# Mutating a minibinder against the LlaJI restriction endonuclease

The target was the bacterial restriction endonuclease LlaJI.

Target sequence: MIFLAIKKSYKSRLFDNLDFVIKNLKKIKNDYFKDHEKYLIQGLIDYLSWKSSNSNNVKLLTLKFEDYWEKMIEVYLNKNFENYIDDKIIWGDNPGFKFYKPDKLYVENNIAEKLENEMYRCFKVEFDHYCKVKDKIYIFDSKYFGNYDIGLNYKQLFYEYFLRQKYNKAIIVNGLLIPTNKKYSTKIHIDRTDLDGVKIIEHYINLEDVMDCAFDNRKLLKFN

Starting binder sequence: MTRRDRERLARERARLFRQGDAVYDEMWAQHDRGEEPTRDTLRKLFVVVFLFVAQLDEVARLSQ

The predicted pose of the binder on its target:
């Protein structure tokens, strides 16, 4: 039943001619030198091949697209993140912010049991996009559409408290980065005085702008 | 899934199909001239595909 997903009667030149498209993508994939470009082209091949073959690997494909978004938005931040003012990213020329994915941090589930000579159980603290400049720490989590409403909100909330304990004088800028087909906009995710003033902002970032940057690696949109 | 959701998704899908056809037409014209797809055409293709994948997730979420 679920594999009978949306069956369309529309004639689509793209989807009716996938063998042509896939063949051309395979020919040019190795012409791209940057790892993220090759990875994105392989993602196109995988999706179009899935669509052509009636595969049941939708979940694996979706997980790959979460990773594509994370990689693309990292490039975009490092080129275009100019400043952060009034809970908004100011897009322009990046003056030196370096966003990266740090090595995982391990947090013990039960401190009492490590007295015996080893960590017993732990969970990982893994920031998608991290930048520390003086007393400000920026943590942004990449969100793909399908996972937005599941317990992931609690992850960024926990990371805020984790960082506050570790860097008690730091100002934490916390946000979610979400692809959109509309202009850049923001929405409050969490803003509560009864949660120690924790604020988490949803940033809706235009997918076309991010893709222009990822494929062409220009500093901004080529029309600026 | 509500009727409003279905109507919105249908409009979005129709737009994506038009974008996909335009990208296909670009690829075909380039191929017909003996050229490889341009970077701009590949960017447009990826945007269309990414948005179709995103819509698959949204339909699944709204249909549970």
């Amino acid at each position: 039943m679920i594999f009978l997903a949306i069956k369309k009667s529309y004639k689509s030149r793209l989807f009716d001619n996938l063998d042509f498209v896939i063949k051309n993508l395979k020919k040019i994939k190795n012409d791209y030198f940057k790892d993220h470009e090759k990875y994105l082209i392989q993602g196109l091949i995988d999706y179009l091949s899935w669509k052509s073959s009636n595969s049941n690997n939708v979940k694996l494909l979706t997980l790959k697209f979460e990773d594509y978004w994370e990689k693309m938005i990292e490039v975009y931040l490092n080129k275009n993140f100019e400043n952060y003012i009034d809970d908004k990213i100011i897009w322009g020329d990046n003056p030196g912010f370096k966003f990266y994915k740090p090595d995982k941090l391990y947090v013990e589930n039960n401190i009492a049991e490590k007295l015996e000579n080893e960590m017993y159980r732990c969970f990982k603290v893994e920031f998608d996009h991290y930048c520390k400049v003086k007393d400000k720490i920026y943590i942004f989590d990449s969100k793909y559409f399908g996972n937005y409403d599941i317990g992931l909100n609690y992850k960024q909330l926990f990371y805020e408290y984790f960082l506050r304990q570790k860097y008690n004088k730091a100002i934490i800028v916390n946000g979610l980065l979400i692809p959109t087909n509309k202009k850049y906009s923001t929405k409050i995710h969490i803003d509560r005085t009864d949660l120690d003033g924790v604020k988490i902002i949803e940033h809706y970032i235009n997918l076309e702008d991010v893709m222009d940057c990822a494929f062409d690696n220009r500093k901004l949109l080529k029309f600026n | 899934m509500t009727r409003r959701d279905r109507e919105r998704l249908a409009r979005e899908r129709a737009r994506l199909f038009r974008q996909g056809d335009a990208v296909y037409d670009e690829m075909w014209a380039q191929h017909d001239r003996g050229e490889e797809p341009t970077r701009d055409t590949l960017r447009k293709l990826f945007v269309v595909v990414f948005l179709f994948v995103a819509q698959l997730d949204e339909v699944a979420r709204l249909s549970q």

All structures and binding outcomes here are computed predictions, not experimental measurements.

## F to M at position 50 and V to I at position 59

This mutant was predicted to bind worse than the starting design, which remained the incumbent. F50, on the binder's second helix, had nestled among the target's F65, W69, Y144, P179 and L207, while V59 had no lasting contact. The mutant could not be placed reliably. Losing a ring from such an aromatic pocket is the likelier cause, though the mutations were not separated.

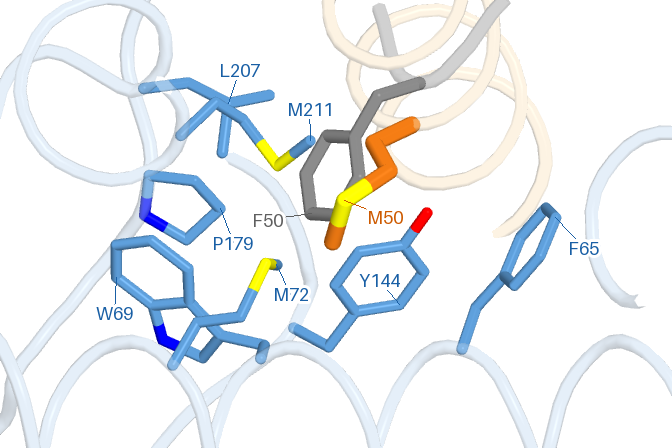
F to M at position 50 among target residues including F65, W69 and Y144, with the old side chain gray, the new one orange and the target's residues blue. Dashes in these pictures mark polar contacts in a single prediction; only those that persist from model to model count as bonds in the text.

## F to I at position 17, W to R at 28 and E to P at 36

Predicted binding improved, and this mutant became the incumbent. On the first helix, I17 kept the target's Y10 and S12 but lost F15, and R28 lay against target F20 as the tryptophan had. In the loop, P36 only grazed target I28, but the mutation removed a negative charge near target D31. Relief of that repulsion may have helped, although no single mutation can take the credit.

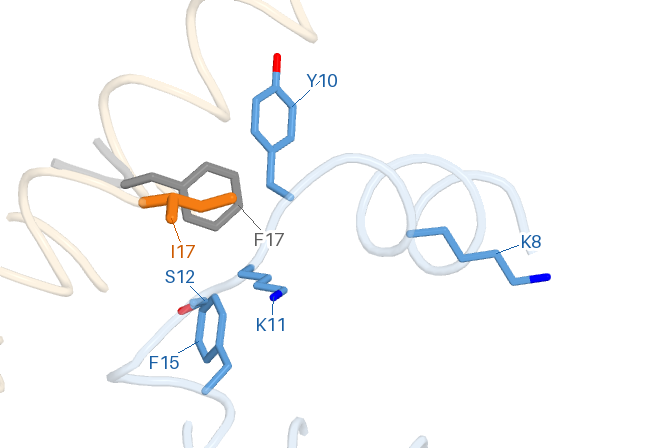
F to I at position 17, beside the target's Y10, S12 and F15.

## D to W at position 21

The mutant was predicted to bind far worse and was dropped. D21, on the first helix, had accepted hydrogen bonds from the backbone of target R13 and L14 and formed a salt bridge with that arginine. A bulky indole cannot reproduce this arrangement, which probably explains why no dependable binding mode emerged.

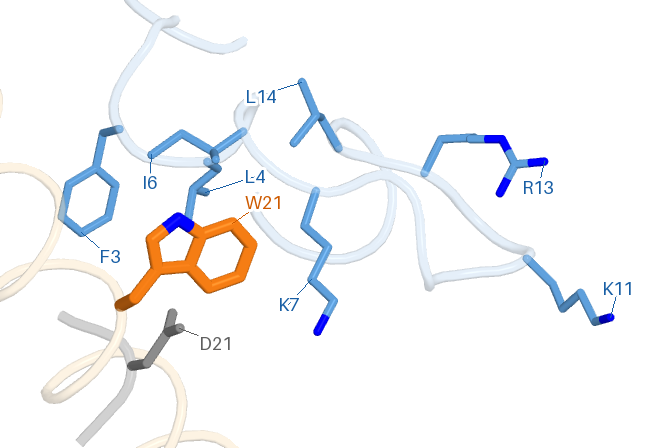
D to W at position 21, with target residues including K11, R13 and L14.

## R to F at position 28 and V to L at 47

Predicted binding was about the same, so the incumbent stayed. F28 met target F20 just as the arginine had. On the second helix, L47 retained the valine's contacts with target E208 and M211 and also reached L207. The extra hydrophobic contact brought the pair no evident benefit.

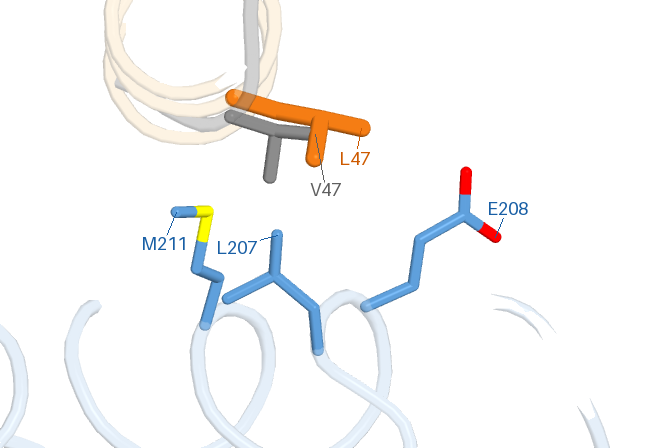
V to L at position 47, next to the target's L207, E208 and M211.

## A to M at position 14, V to I at 53 and E to I at 58

These mutations left predicted binding essentially unchanged and were not kept. M14 reached target Y10, where the alanine had no stable partner. I53 added T62 to the valine's contacts with target Y47, L61 and F65, and I58 rested on target Y148, which the glutamate had only brushed. Touching more of the target was apparently not enough.

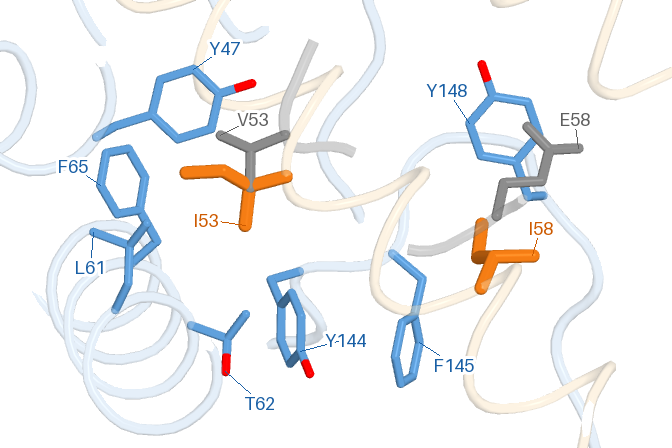
V to I at position 53 and E to I at position 58, with target residues including Y47, T62, F65 and Y148.

## V to A at position 49 and D to S at 57

This mutant was predicted to bind better and took over as the incumbent. Both mutations shortened side chains on the second helix. A49 kept target Y47 and F65 but lost L44, while S57 gave up the aspartate's hydrogen bond to the backbone of target G146 and lightly touched T62. Meanwhile, binder F52 gained contact with target Y47, and binder L56 with target V58. The smaller residues may have let the helix settle more comfortably.

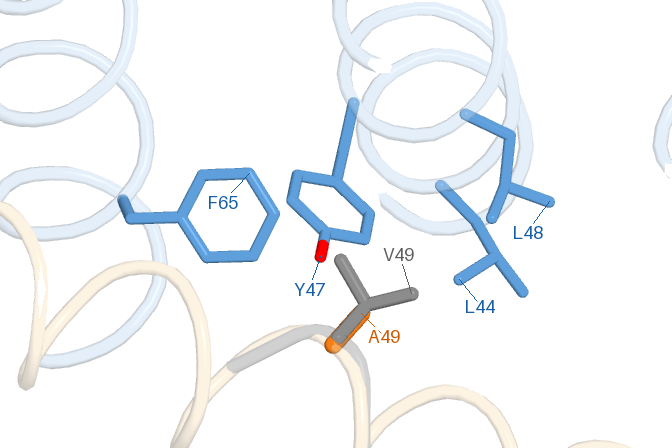
V to A at position 49, facing the target's L44, Y47, L48 and F65.

## F to W at position 50

With tryptophan here, the binder was predicted to bind worse, and F50 was retained. W50 kept the phenylalanine's neighbours, including its backbone hydrogen bond to target Y144, and added target Y68. Binder S57 also gained a hydrogen bond to target T62. However, binder A49, F52 and D21 lost packing against target F65, Y47 and S12, respectively. The larger ring may have fitted the pocket only by shifting the rest of the binder.

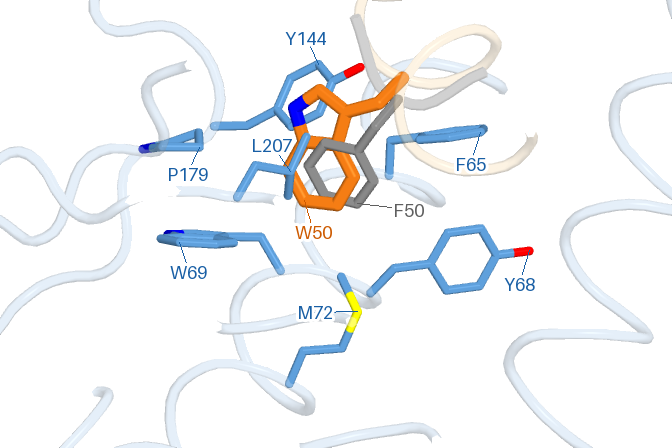
F to W at position 50, surrounded by target residues including F65, Y68, W69 and Y144.

## S to R at position 63

The prediction was for better binding, making this mutant the incumbent. Near the binder's C terminus, the serine had skimmed target I2, and the arginine did little more, skimming M1 and I2. Elsewhere, binder F46 picked up target F215 and binder R61 met target D149. The faint contacts of R63 itself do not explain the gain.

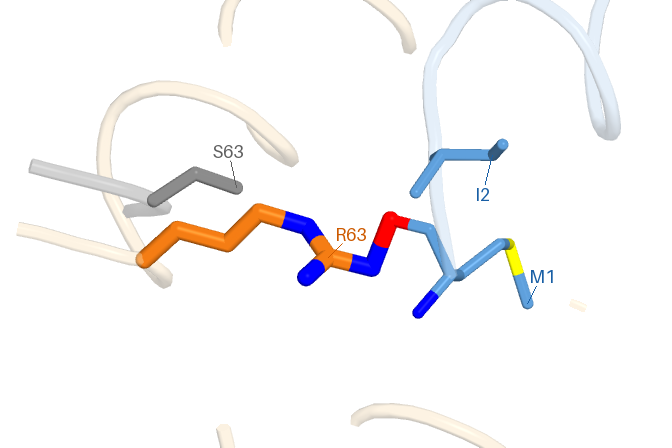
S to R at position 63, near the target's M1 and I2.

## D to E at position 21 and M to I at 27

This pair was predicted to bind far worse and was discarded. I27 touched target V21 as the methionine had. E21, however, held none of the aspartate's interactions with target S12, R13 and L14, and nearby binder Y24 lost its contact with target R13 and its hydrogen bond to N17. Although position 27 may have contributed, the contacts suggest that the longer side chain could not put its carboxylate in the same place.

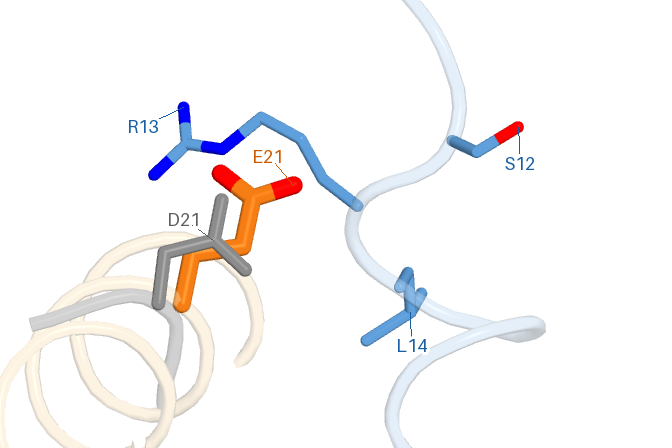
D to E at position 21, alongside the target's S12, R13 and L14.

## L to R at position 56 and R to V at 63

The incumbent survived, as this mutant was predicted to bind worse. R56 still lay against target W50 but brought a positive charge close to target K51. V63 lost the arginine's slight contacts, and binder R61 no longer rested on target D149. Charge repulsion, undoing the earlier gain at position 63, or both could be responsible.

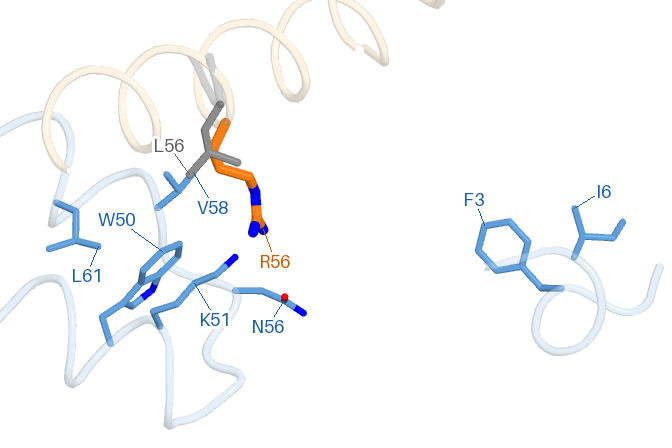
L to R at position 56, with target residues including W50, K51 and V58.

## D to Y at position 25 and V to K at 47

Predicted binding hardly moved, and neither mutation was carried forward. Y25 exchanged a salt bridge with target R13 for a hydrogen bond and packing. K47 kept the valine's contacts and formed a salt bridge with target E208, as did binder R43. But binder D21 lost its salt bridge to target R13 and its hydrogen bond to S12, so gains on one helix may have offset losses on the other.

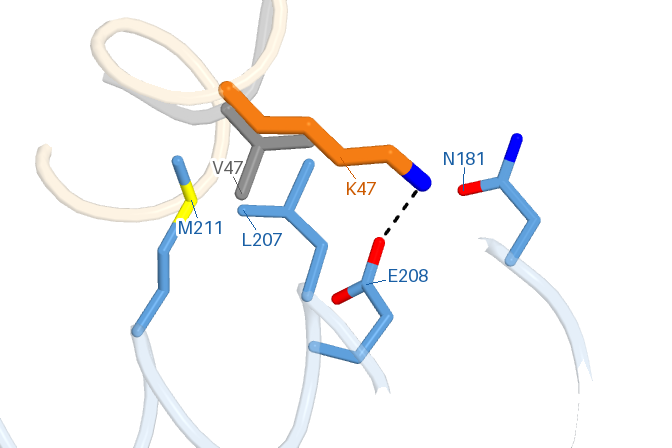
V to K at position 47, with the target's N181, L207, E208 and M211.

## L to V at position 42 and V to Y at 47

Together these were predicted to bind better, and both entered the incumbent. L42 had only glanced off several hydrophobic residues, whereas V42 sat against target L25 and F215. Y47 spanned target L207, E208 and M211. Binder R43 gained a salt bridge to target E208, and binder P37 met target N24. Reaching L207 and bridging to E208 had each occurred before without improvement, so a better fit at position 42 or the broad ring at 47 may have mattered more.

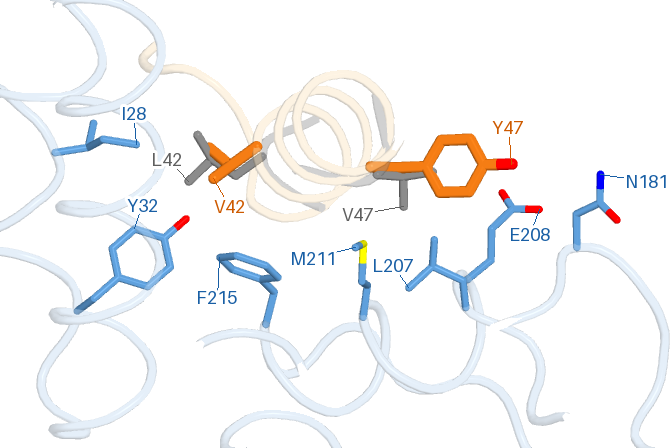
L to V at position 42 and V to Y at position 47, with target residues including L207, E208, M211 and F215.

## R to V at position 28 and F to W at 46

This mutant was predicted to bind about as well as the incumbent and did not replace it. V28 maintained the contact with target F20. W46 occupied the phenylalanine's pocket, lined by target residues including L40, L44, Y68 and M72, and added a hydrogen bond to the L40 backbone. Binder F50 lost target F65, however, hinting that the larger ring was accommodated at some cost.

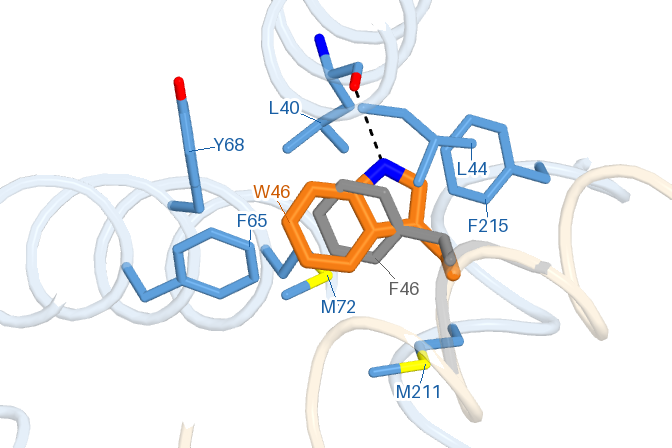
F to W at position 46, among target residues including L40, L44, Y68 and M72.

## D to S at position 21

Serine was predicted to make the binder bind far worse, so D21 stayed. S21 still touched target R13 and hydrogen-bonded to its backbone, but the salt bridge and the bonds to S12 and the L14 backbone were gone. Taken with tryptophan and glutamate, this suggests that the site needed both the charge and the short reach of aspartate.

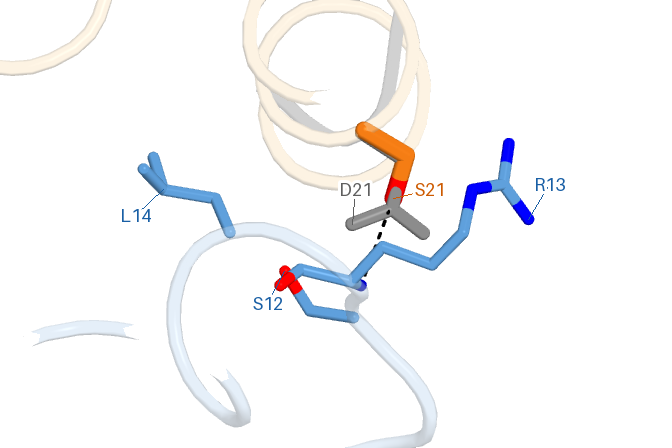
D to S at position 21, beside the target's S12, R13 and L14.

## R to N at position 39 and L to I at 51

The result was a mutant predicted to bind worse, and it was set aside. At the start of the second helix, N39 kept a hydrogen bond to the target's F215 backbone and added one to Y32, but lost the arginine's salt bridge with E37. I51 retained target L207 but lost F145. Either loss could have outweighed the new contacts.

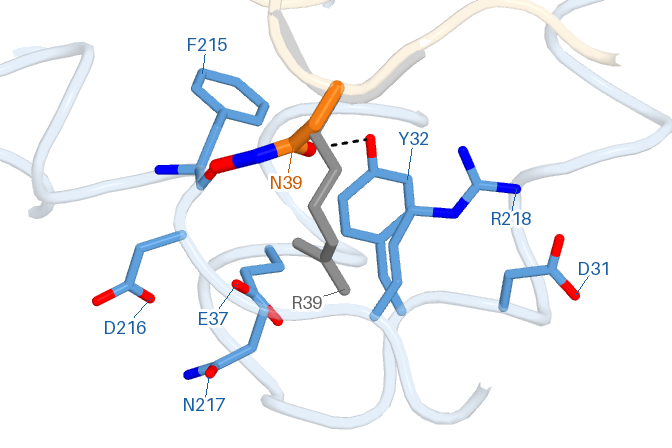
R to N at position 39, with target residues including Y32, E37 and F215.

## The final design and what the target wants

The best design was the incumbent established by the mutations at positions 42 and 47. It carried I17, R28, P36, V42, Y47, A49, S57 and R63, and was predicted to bind far better than the start, with a confidently modelled interface.

Final binder sequence: MTRRDRERLARERARLIRQGDAVYDEMRAQHDRGEPPTRDTVRKLFYVAFLFVAQLSEVARLRQ

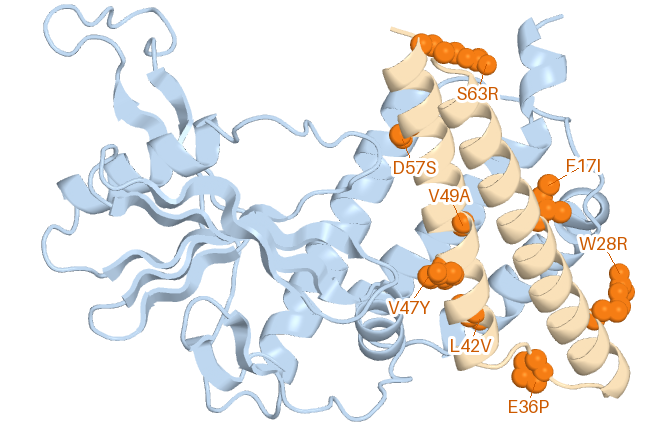
The whole final complex, with the target pale blue, the binder pale orange and the side chains that differ from the start as orange spheres.

On the first helix, the predictions most strongly favored aspartate at position 21, gripping the target's S12, R13 and L14. Every mutant that replaced it fared far worse. Binder Y24, never mutated, covered the adjacent surface, while position 28 accepted varied side chains against target F20.

On the second helix, they favored phenylalanine at 50 in the pocket around target W69 and Y144, and an aromatic ring at 46, where tryptophan was tolerated. Around these, the preferred combinations were valine at 42 with tyrosine at 47, small residues at 49 and 57, and retention of R39 and L51. Binder R39 and R43 complemented the target's acidic E37, E208 and D212. Arginine at 63 was also favored, for reasons that remained unclear.

The predictions argued against enlarging the ring at 50 and, more tentatively, against methionine there or like charges near target D31 and K51. Overall, they favored side chains that fitted their sites over those that merely touched more of the target.